Scientist: The target is a barstar (barnase inhibitor) domain-containing protein from Actinomycetes: MSYDLAVWEGQRPTDNRSAGRVFEDLYDRFLDDDDAVHPPTERISAFVGALLNRWRDATEDVEEASPWAAGPLICGAGGPLVYLPLRWDRAEEASAYVADLADSMGLVCFDVQENGLRP

The starting antibody Fv, numbered sequentially along its heavy (H:) and light (L:) chains, is: VH: EVQLVQSGAEVKKPGASVKVSCKASGYNFWLSDHHWVRQAPGQGLEWIGGIKLISNETYYRRKFQGRVTMTADTSTSTVYMELSSLRSEDTAVYYCARDRYKFVRFPFYLAYWGQGTLVTVSS VL: DVQVTQSPSSLSASVGDRVTITCRSSQSLNDKKGKSYLSWYLHKPGKAPQLLIYDASTNASGVPDRFSGSGSGTDFTLTISSLQPEDFATYYCLQDGIGQDTFGQGTKVEIK

In silico complex, binder last:
């Protein structure tokens, strides 16, 4: 079981319902596109890089010190969106860090488990 | 375009093991769930199990528990199914199939399938 | 474990016929919002299975309108309104709403 966040580049939605619709649209267009694979934008790539500076990627985390449920993290990114699975037992700390970093970089953070924006 | 390309046919003796590969392209491999389904001659489709890459979890049908192992290699976008202690009734065509990563708001279905791998178990 | 049972096991039909296949689940496949996690597949020897219907009633991309799905809860139906030559195949339902995925035993549609 993973605790999932989505982070994207764009205008912050006005409420949680509209945020959920934006998330589904971005996911369908950029992460689940049957016709193409979409490389992440430079900003999303930089965001992933910043997360990996804090905690080692799951593929390099032999001692399970990182909160990432799967990796490489960049594989969850496409266009303006990255999907981030967190280990359940680390989710409280890691989700707060991800949300704060996203905000500091002008990105939208959406909590897929609670179906709402963070913060 | 979505593609799932499986390894070639295998002939095995009873008691041996087989490992079938399924190489994926054209979709986000990491965010997809993958399933294995077989059809023995004259029989219907039988779900064997699946692997959820995003949470690194495997789920096996109870009948196969203890004989099947599913793994993945994200760097090559390949999923594997290994079936051990083979019996003649394990003779079948084995398919891999892609499912979207399941979360509450998304439908669950097997839209994309590999071409199938014939595994023959005979003395 | 959830069991799904198809009826009939086989049928003979002619091009142009209306064909109805049923799938019954031992437990309800509905979520709290009423969505039913049942899909239908077509399978021909030597080819991979093909998705026809998902969520009980939604046609997959590229699937002709002559195929339709209906039902909810425990009872589901696949209907082919006017059978075509390429429709002679075996049809399977699949539940994916409870624990382990389970296929029905299949319904073979043969030319009369």
């Amino acid at each position: 079981m993973s605790y999932d966040l989505a982070v994207w580049e764009g205008q912050r939605p006005t409420d949680n319902r509209s945020a959920g619709r934006v998330f589904e649209d971005l996911y369908d267009r950029f992460l689940d596109d049957d016709d193409a694979v979409h490389p992440p934008t430079e900003r999303i790539s930089a965001f992933v890089g910043a997360l990996l500076n804090r905690w080692r990627d799951a593929t390099e985390d032999v001692e399970e010190a990182s909160p990432w449920a799967a990796g490489p993290l960049i594989c969850g990114a496409g266009g303006p969106l990255v999907y981030l699975p967190l280990r359940w037992d680390r989710a409280e700390e890691a989700s707060a860090y991800v949300a704060d970093l996203a905000d500091s970089m002008g990105l939208v953070c959406f909590d897929v488990q609670e179906n709402g924006l963070r913060p | 375009e979505v593609q799932l390309v499986q390894s070639g046919a295998e002939v095995k003796k009873p008691g041996a093991s087989v490992k079938v590969s399924c190489k994926a392209s054209g979709y986000n491999f990491w965010l997809s769930d993958h399933h294995w389904v077989r059809q023995a001659p004259g029989q219907g489709l039988e779900w064997i199990g699946g692997i959820k890459l995003i949470s690194n979890e495997t789920y096996y049908r109870r009948k196969f528990q203890g004989r099947v192992t599913m793994t993945a290699d994200t760097s090559t976008s390949t999923v594997y199914m290994e079936l051990s202690s083979l019996r003649s009734e394990d003779t079948a065509v084995y398919y891999c199939a892609r499912d979207r990563y399941k979360f509450v708001r998304f439908p669950f279905y097997l839209a994309y399938w590999g071409q199938g791998t014939l595994v023959t178990v005979s003395s | 474990d959830v069991q799904v049972t198809q009826s009939p096991s086989s049928l003979s039909a002619s091009v142009g016929d209306r064909v109805t296949i049923t799938c019954r689940s031992s437990q309800s496949l509905n979520d709290k919002k009423g969505k039913s996690y049942l899909s239908w597949y077509l399978h021909k020897p030597g080819k991979a299975p093909q998705l026809l219907i998902y969520d009980a009633s939604t046609n997959a991309s590229g699937v002709p309108d002559r195929f339709s799905g209906s039902g909810s809860g425990t009872d589901f139906t696949l209907t082919i309104s006017s059978l075509q030559p390429e429709d002679f195949a075996t049809y399977y339902c699949l539940q994916d709403g409870i624990g382990q995925d389970t296929f029905g035993q299949g319904t073979k549609v043969e030319i009369k």

Every structure and every verdict on binding here comes from prediction rather than measurement.

What does H:W30Y/H:S55K do in the first trial?

Colleague: It gives a poorer predicted binder, so the start remains the incumbent. H:W30, in CDR-H1, lies against target A70, G71, C75, G76 and P85 and hydrogen-bonds to the G71 backbone, while H:S55 only grazes the target's N-terminus. Tyrosine may suit that largely nonpolar patch less well, but the variant cannot be placed reliably.

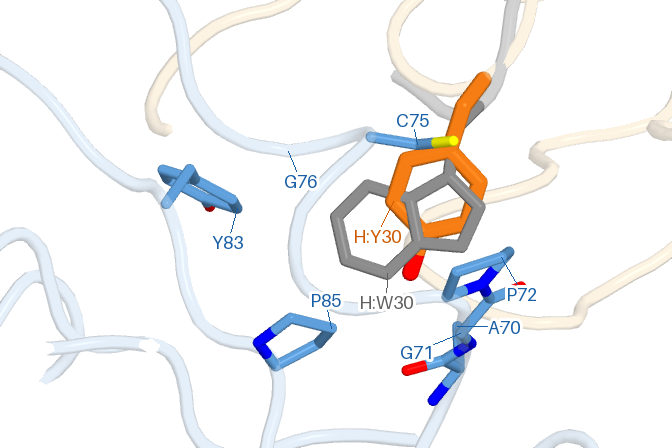
H:W30Y near target A70, G71, C75 and P85, with the old side chain gray, the new one orange and target residues blue. These views use one predicted model apiece and draw its polar contacts as dashes; the description keeps to bonds found in a majority of the models.

Scientist: And H:R100K/H:F106R, in CDR-H3?

Colleague: That is expected to be a stronger binder and becomes the incumbent. H:R100 forms salt bridges with target D28 and D32, whereas lysine rests against D32 and pairs with D34. H:F106 touches target E24 and Y27, but arginine finds no lasting partner. Lysine may fit the acidic loop better, or the extra positive charge may complement this acidic surface.

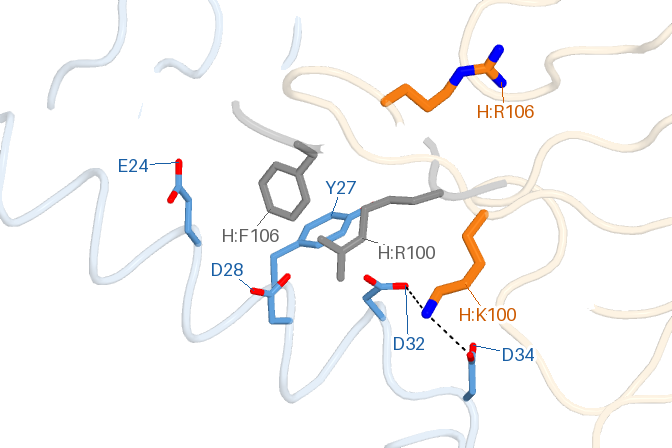
H:R100K/H:F106R with target E24, Y27, D28, D32 and D34.

Scientist: How does H:E57I/H:K100Y fare?

Colleague: It is a far poorer predicted binder. H:E57, in CDR-H2, hydrogen-bonds to the backbone of target M1, which an isoleucine side chain cannot do. Tyrosine likewise lacks the charge to pair with target D34. Either loss could matter, though the new arrangement is uncertain.

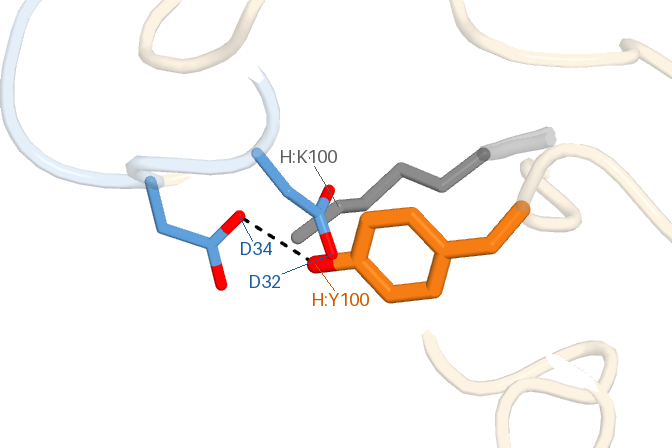
H:K100Y beside target D32 and D34.

Scientist: What about H:Y27R/H:Y101A?

Colleague: Expect a much weaker binder. In the incumbent, H:Y27 only brushes target V37, and H:Y101 uses its backbone to hydrogen-bond to target Y27. Those contacts hardly explain so large a drop, and the variant has no dependable structure to consult.

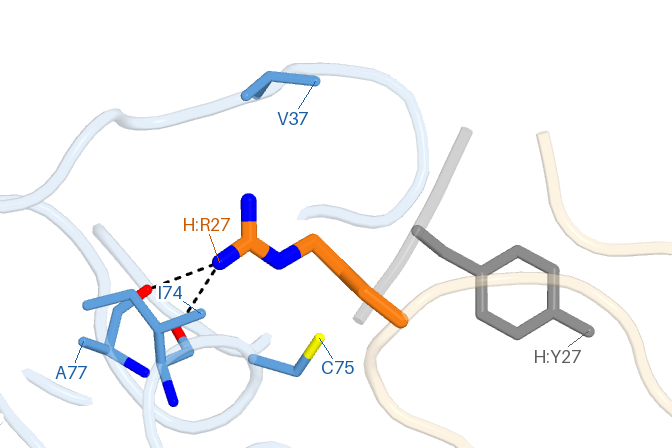
H:Y27R near target V37, I74, C75 and A77.

Scientist: Next is H:L53V/H:F103S.

Colleague: The result is a much poorer predicted binder. H:L53 scarcely reaches target A70, but H:F103 nestles among target F23, E24, Y27 and Y83. Small, polar serine probably cannot fill that aromatic site, although this trial does not separate the replacements.

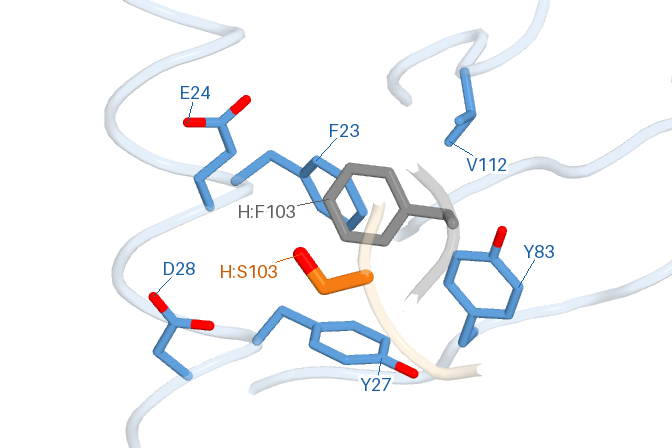
H:F103S, overlaid on the earlier design's pose, among target F23, E24, Y27 and Y83.

Scientist: What happens with H:Y27I/H:K100Y?

Colleague: It is expected to be a far weaker binder. H:Y27 has little contact to lose at target V37, while tyrosine at H:100 again removes the charge facing target D34. Two setbacks sharing H:K100Y cast suspicion on it without isolating it.

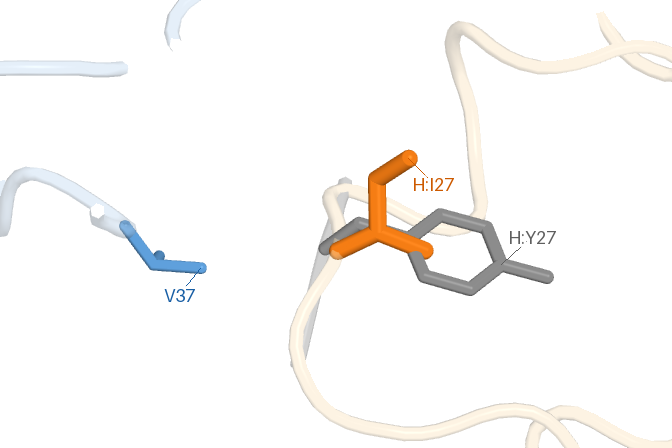
H:Y27I, superimposed on the earlier design's pose, beside target V37.

Scientist: And H:W30Y/H:K102V?

Colleague: This pair makes a poorer predicted binder. The incumbent's H:W30 covers the patch around target C75 and now hydrogen-bonds to the P72 backbone. H:K102 forms a salt bridge with target D28, which valine cannot keep. The altered ring or the lost charge could be responsible, as the variant's placement is unclear.

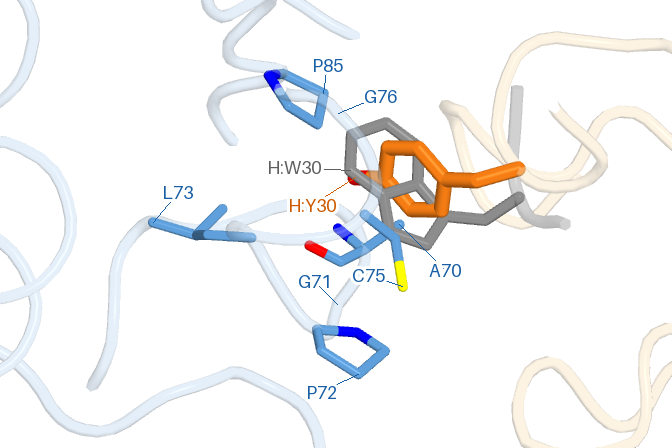
H:W30Y with target A70, P72, L73, C75, G76 and P85.

Scientist: What does H:K100L/H:Y101F give?

Colleague: A far poorer predicted binder. Leucine offers a hydrocarbon chain but no charge for target D34. Phenylalanine could in principle keep the backbone hydrogen bond to target Y27, so the lost salt bridge is the simpler explanation, though the missing hydroxyl may also count.

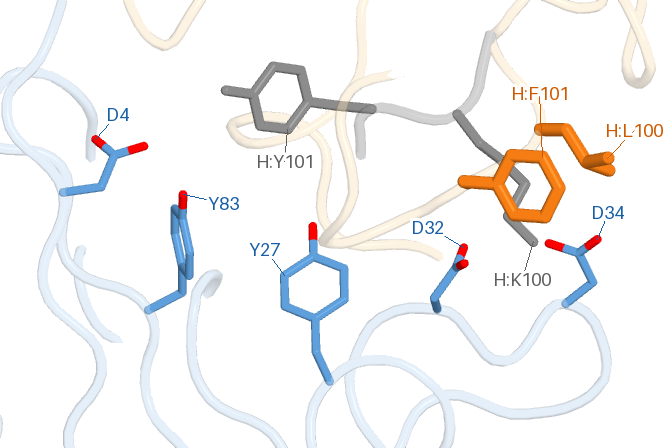
H:K100L/H:Y101F, laid over the earlier design's pose, with target D4, Y27, D32, D34 and Y83.

Scientist: How about H:I54G/H:Y112K?

Colleague: A much weaker binder is expected. H:I54, in CDR-H2, leans on the target's strand residues Y83 and P85, and glycine leaves no side chain to cover them. H:Y112 lies against target D34. Lysine might seem a natural partner for that acid, but any benefit fails to rescue the pair.

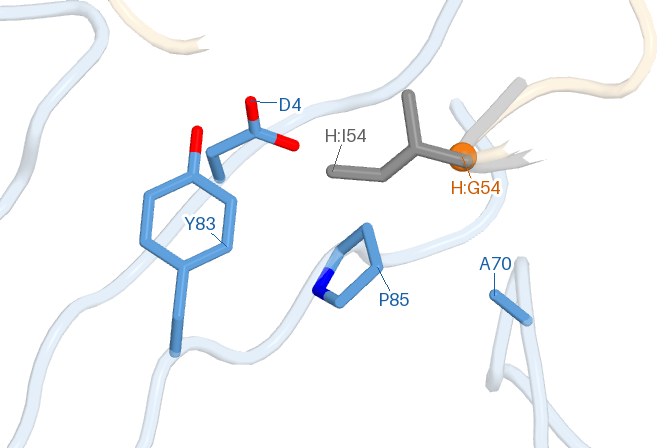
H:I54G near target D4, A70, Y83 and P85.

Scientist: And H:L31G/H:K102Q?

Colleague: That is a much poorer predicted binder. Glycine removes the side chain that meets target L31 and Y83, while neutral glutamine cannot form the salt bridge to target D28. Both hydrophobic burial and charge pairing plausibly suffer.

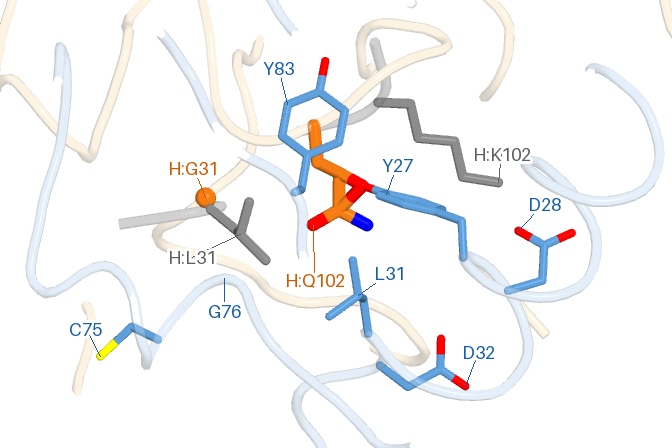
H:L31G/H:K102Q with target Y27, D28, L31 and Y83.

Scientist: What comes of H:E57M/H:Y101R?

Colleague: It is expected to be a far weaker binder, leaving the H:R100K/H:F106R design as the incumbent. Methionine gives up the carboxylate that bonds to the backbone of target M1. Arginine changes a residue whose hydrogen bond to target Y27 comes from the backbone, so its effect is hard to judge without a trustworthy structure.

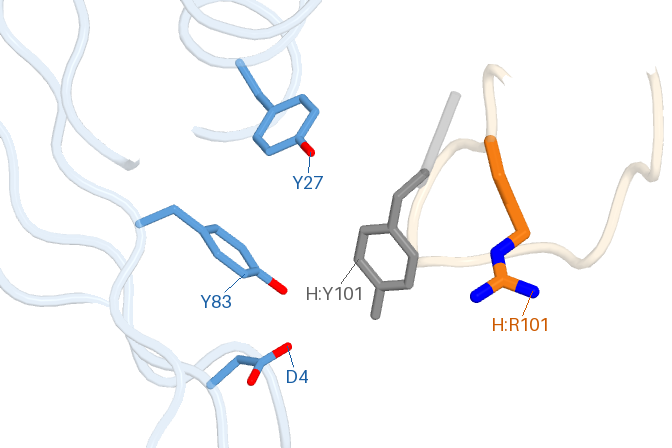
H:Y101R, placed on the earlier design's pose, near target D4, Y27 and Y83.

Scientist: How does H:N28K/H:W30F do?

Colleague: It is a better predicted binder, and both replacements carry forward. H:N28 only skims the target, whereas the longer lysine lies along target L31 and V37 and hydrogen-bonds to the backbones of H38 and A77. Phenylalanine covers much the same patch as tryptophan, without the bond to target P72. That bond therefore looks dispensable here, and tyrosine's hydroxyl may have been the earlier difficulty, though lysine could be masking a cost of the smaller ring.

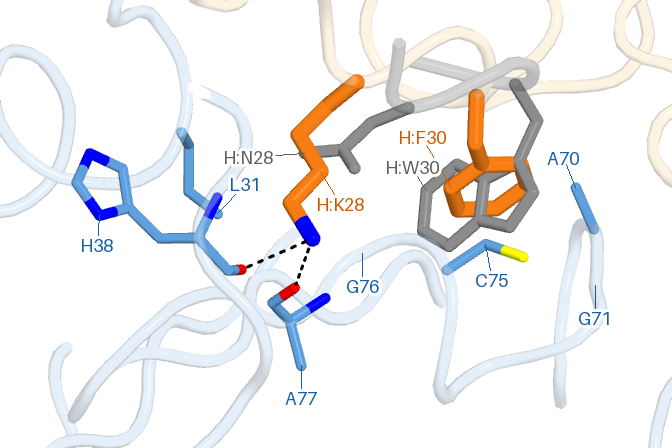
H:N28K/H:W30F with target L31, H38, A70, C75 and A77.

Scientist: What about H:L31I/H:F103Y?

Colleague: This one is expected to be a weaker binder and is set aside. H:L31 touches target L31, G76 and Y83; isoleucine keeps L31 and gains Y27 but loses the others. Tyrosine at H:103 retains target F23, E24 and Y27 and adds Y83. The lost contacts suggest that isoleucine, which branches closer to the backbone, fits less well.

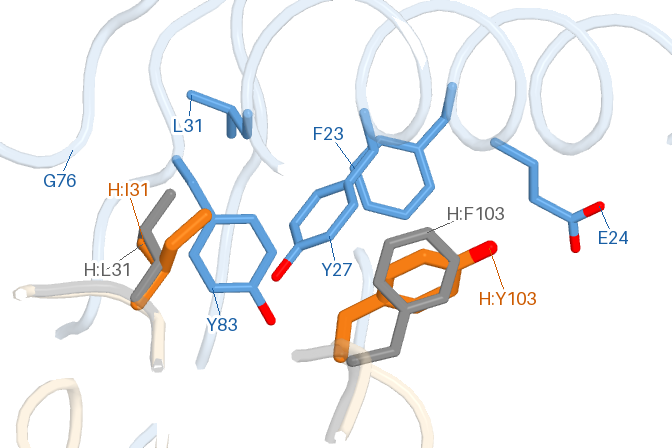
H:L31I/H:F103Y among target F23, E24, Y27, L31, G76 and Y83.

Scientist: And H:Y101N/H:F103Y?

Colleague: This yields a better predicted binder, the new incumbent. H:Y103 keeps target F23 and Y27 and trades E24 for Y83, giving it aromatic neighbours to nest among. Neither tyrosine nor asparagine at H:101 holds a consistent target contact. Since H:F103Y appears in both a gain and a loss, the accompanying replacement seems to matter.

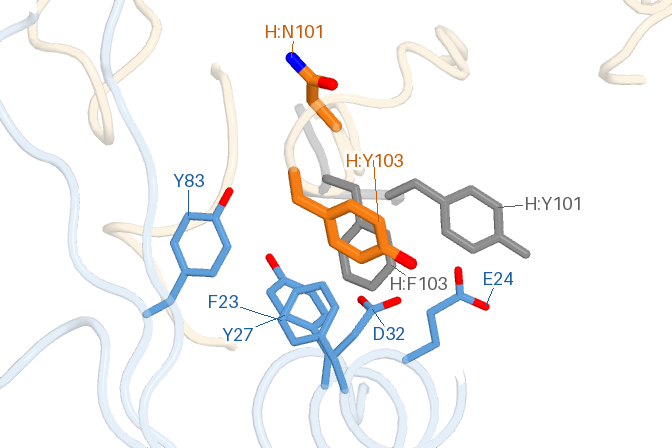
H:Y101N/H:F103Y with target F23, E24, Y27, D32 and Y83.

Scientist: What does H:N101F/L:N59R do?

Colleague: It makes a far poorer predicted binder, so the incumbent stays. Neither H:101 nor L:59, in CDR-L2, engages the target consistently before or after, so the contacts leave this unexplained.

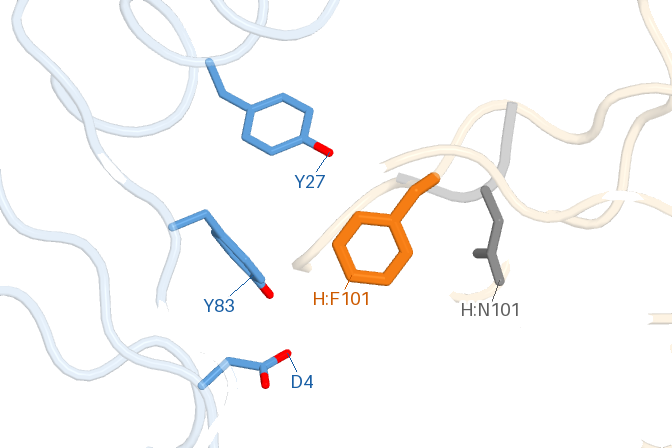
H:N101F near target D4, Y27 and Y83.

Scientist: Which design comes out best overall?

Colleague: The one carrying H:N28K/H:W30F/H:R100K/H:Y101N/H:F103Y/H:F106R. It is expected to be a far stronger binder than the start, with moderate confidence in its modelled interface. Its sequence is: VH: EVQLVQSGAEVKKPGASVKVSCKASGYKFFLSDHHWVRQAPGQGLEWIGGIKLISNETYYRRKFQGRVTMTADTSTSTVYMELSSLRSEDTAVYYCARDKNKYVRRPFYLAYWGQGTLVTVSS VL: DVQVTQSPSSLSASVGDRVTITCRSSQSLNDKKGKSYLSWYLHKPGKAPQLLIYDASTNASGVPDRFSGSGSGTDFTLTISSLQPEDFATYYCLQDGIGQDTFGQGTKVEIK

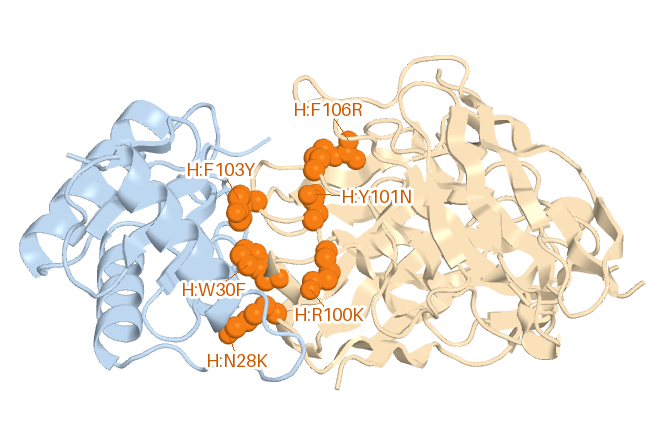
The whole final complex, with the target pale blue, the binder pale orange and side chains that differ from the start as orange spheres.

Scientist: So what does this target want from a binder?

Colleague: The predictions favor a heavy-chain interface combining positive charge with hydrophobic cover. H:K102 pairs with target D28, H:K100 with D32 and D34, and H:R98 with D34, which also takes a hydrogen bond from H:Y112. The nonpolar surface suits a ring at H:30 over target A70, G71, C75 and G76, leucine at H:31 and isoleucine at H:54 around target Y83, and an aromatic side chain at H:103 beside target F23 and Y27. The target's backbone offers hydrogen bonds to a long lysine at H:28 and glutamate at H:57.

They disfavor uncharged residues at H:100 or H:102, hydrophobic ones at H:57, tyrosine at H:30, isoleucine at H:31, and very small side chains at H:31, H:54 or H:103. At H:101, asparagine accompanies a gain, while alanine, phenylalanine and arginine accompany losses. Every trial changes two residues, so each single-position preference remains an inference.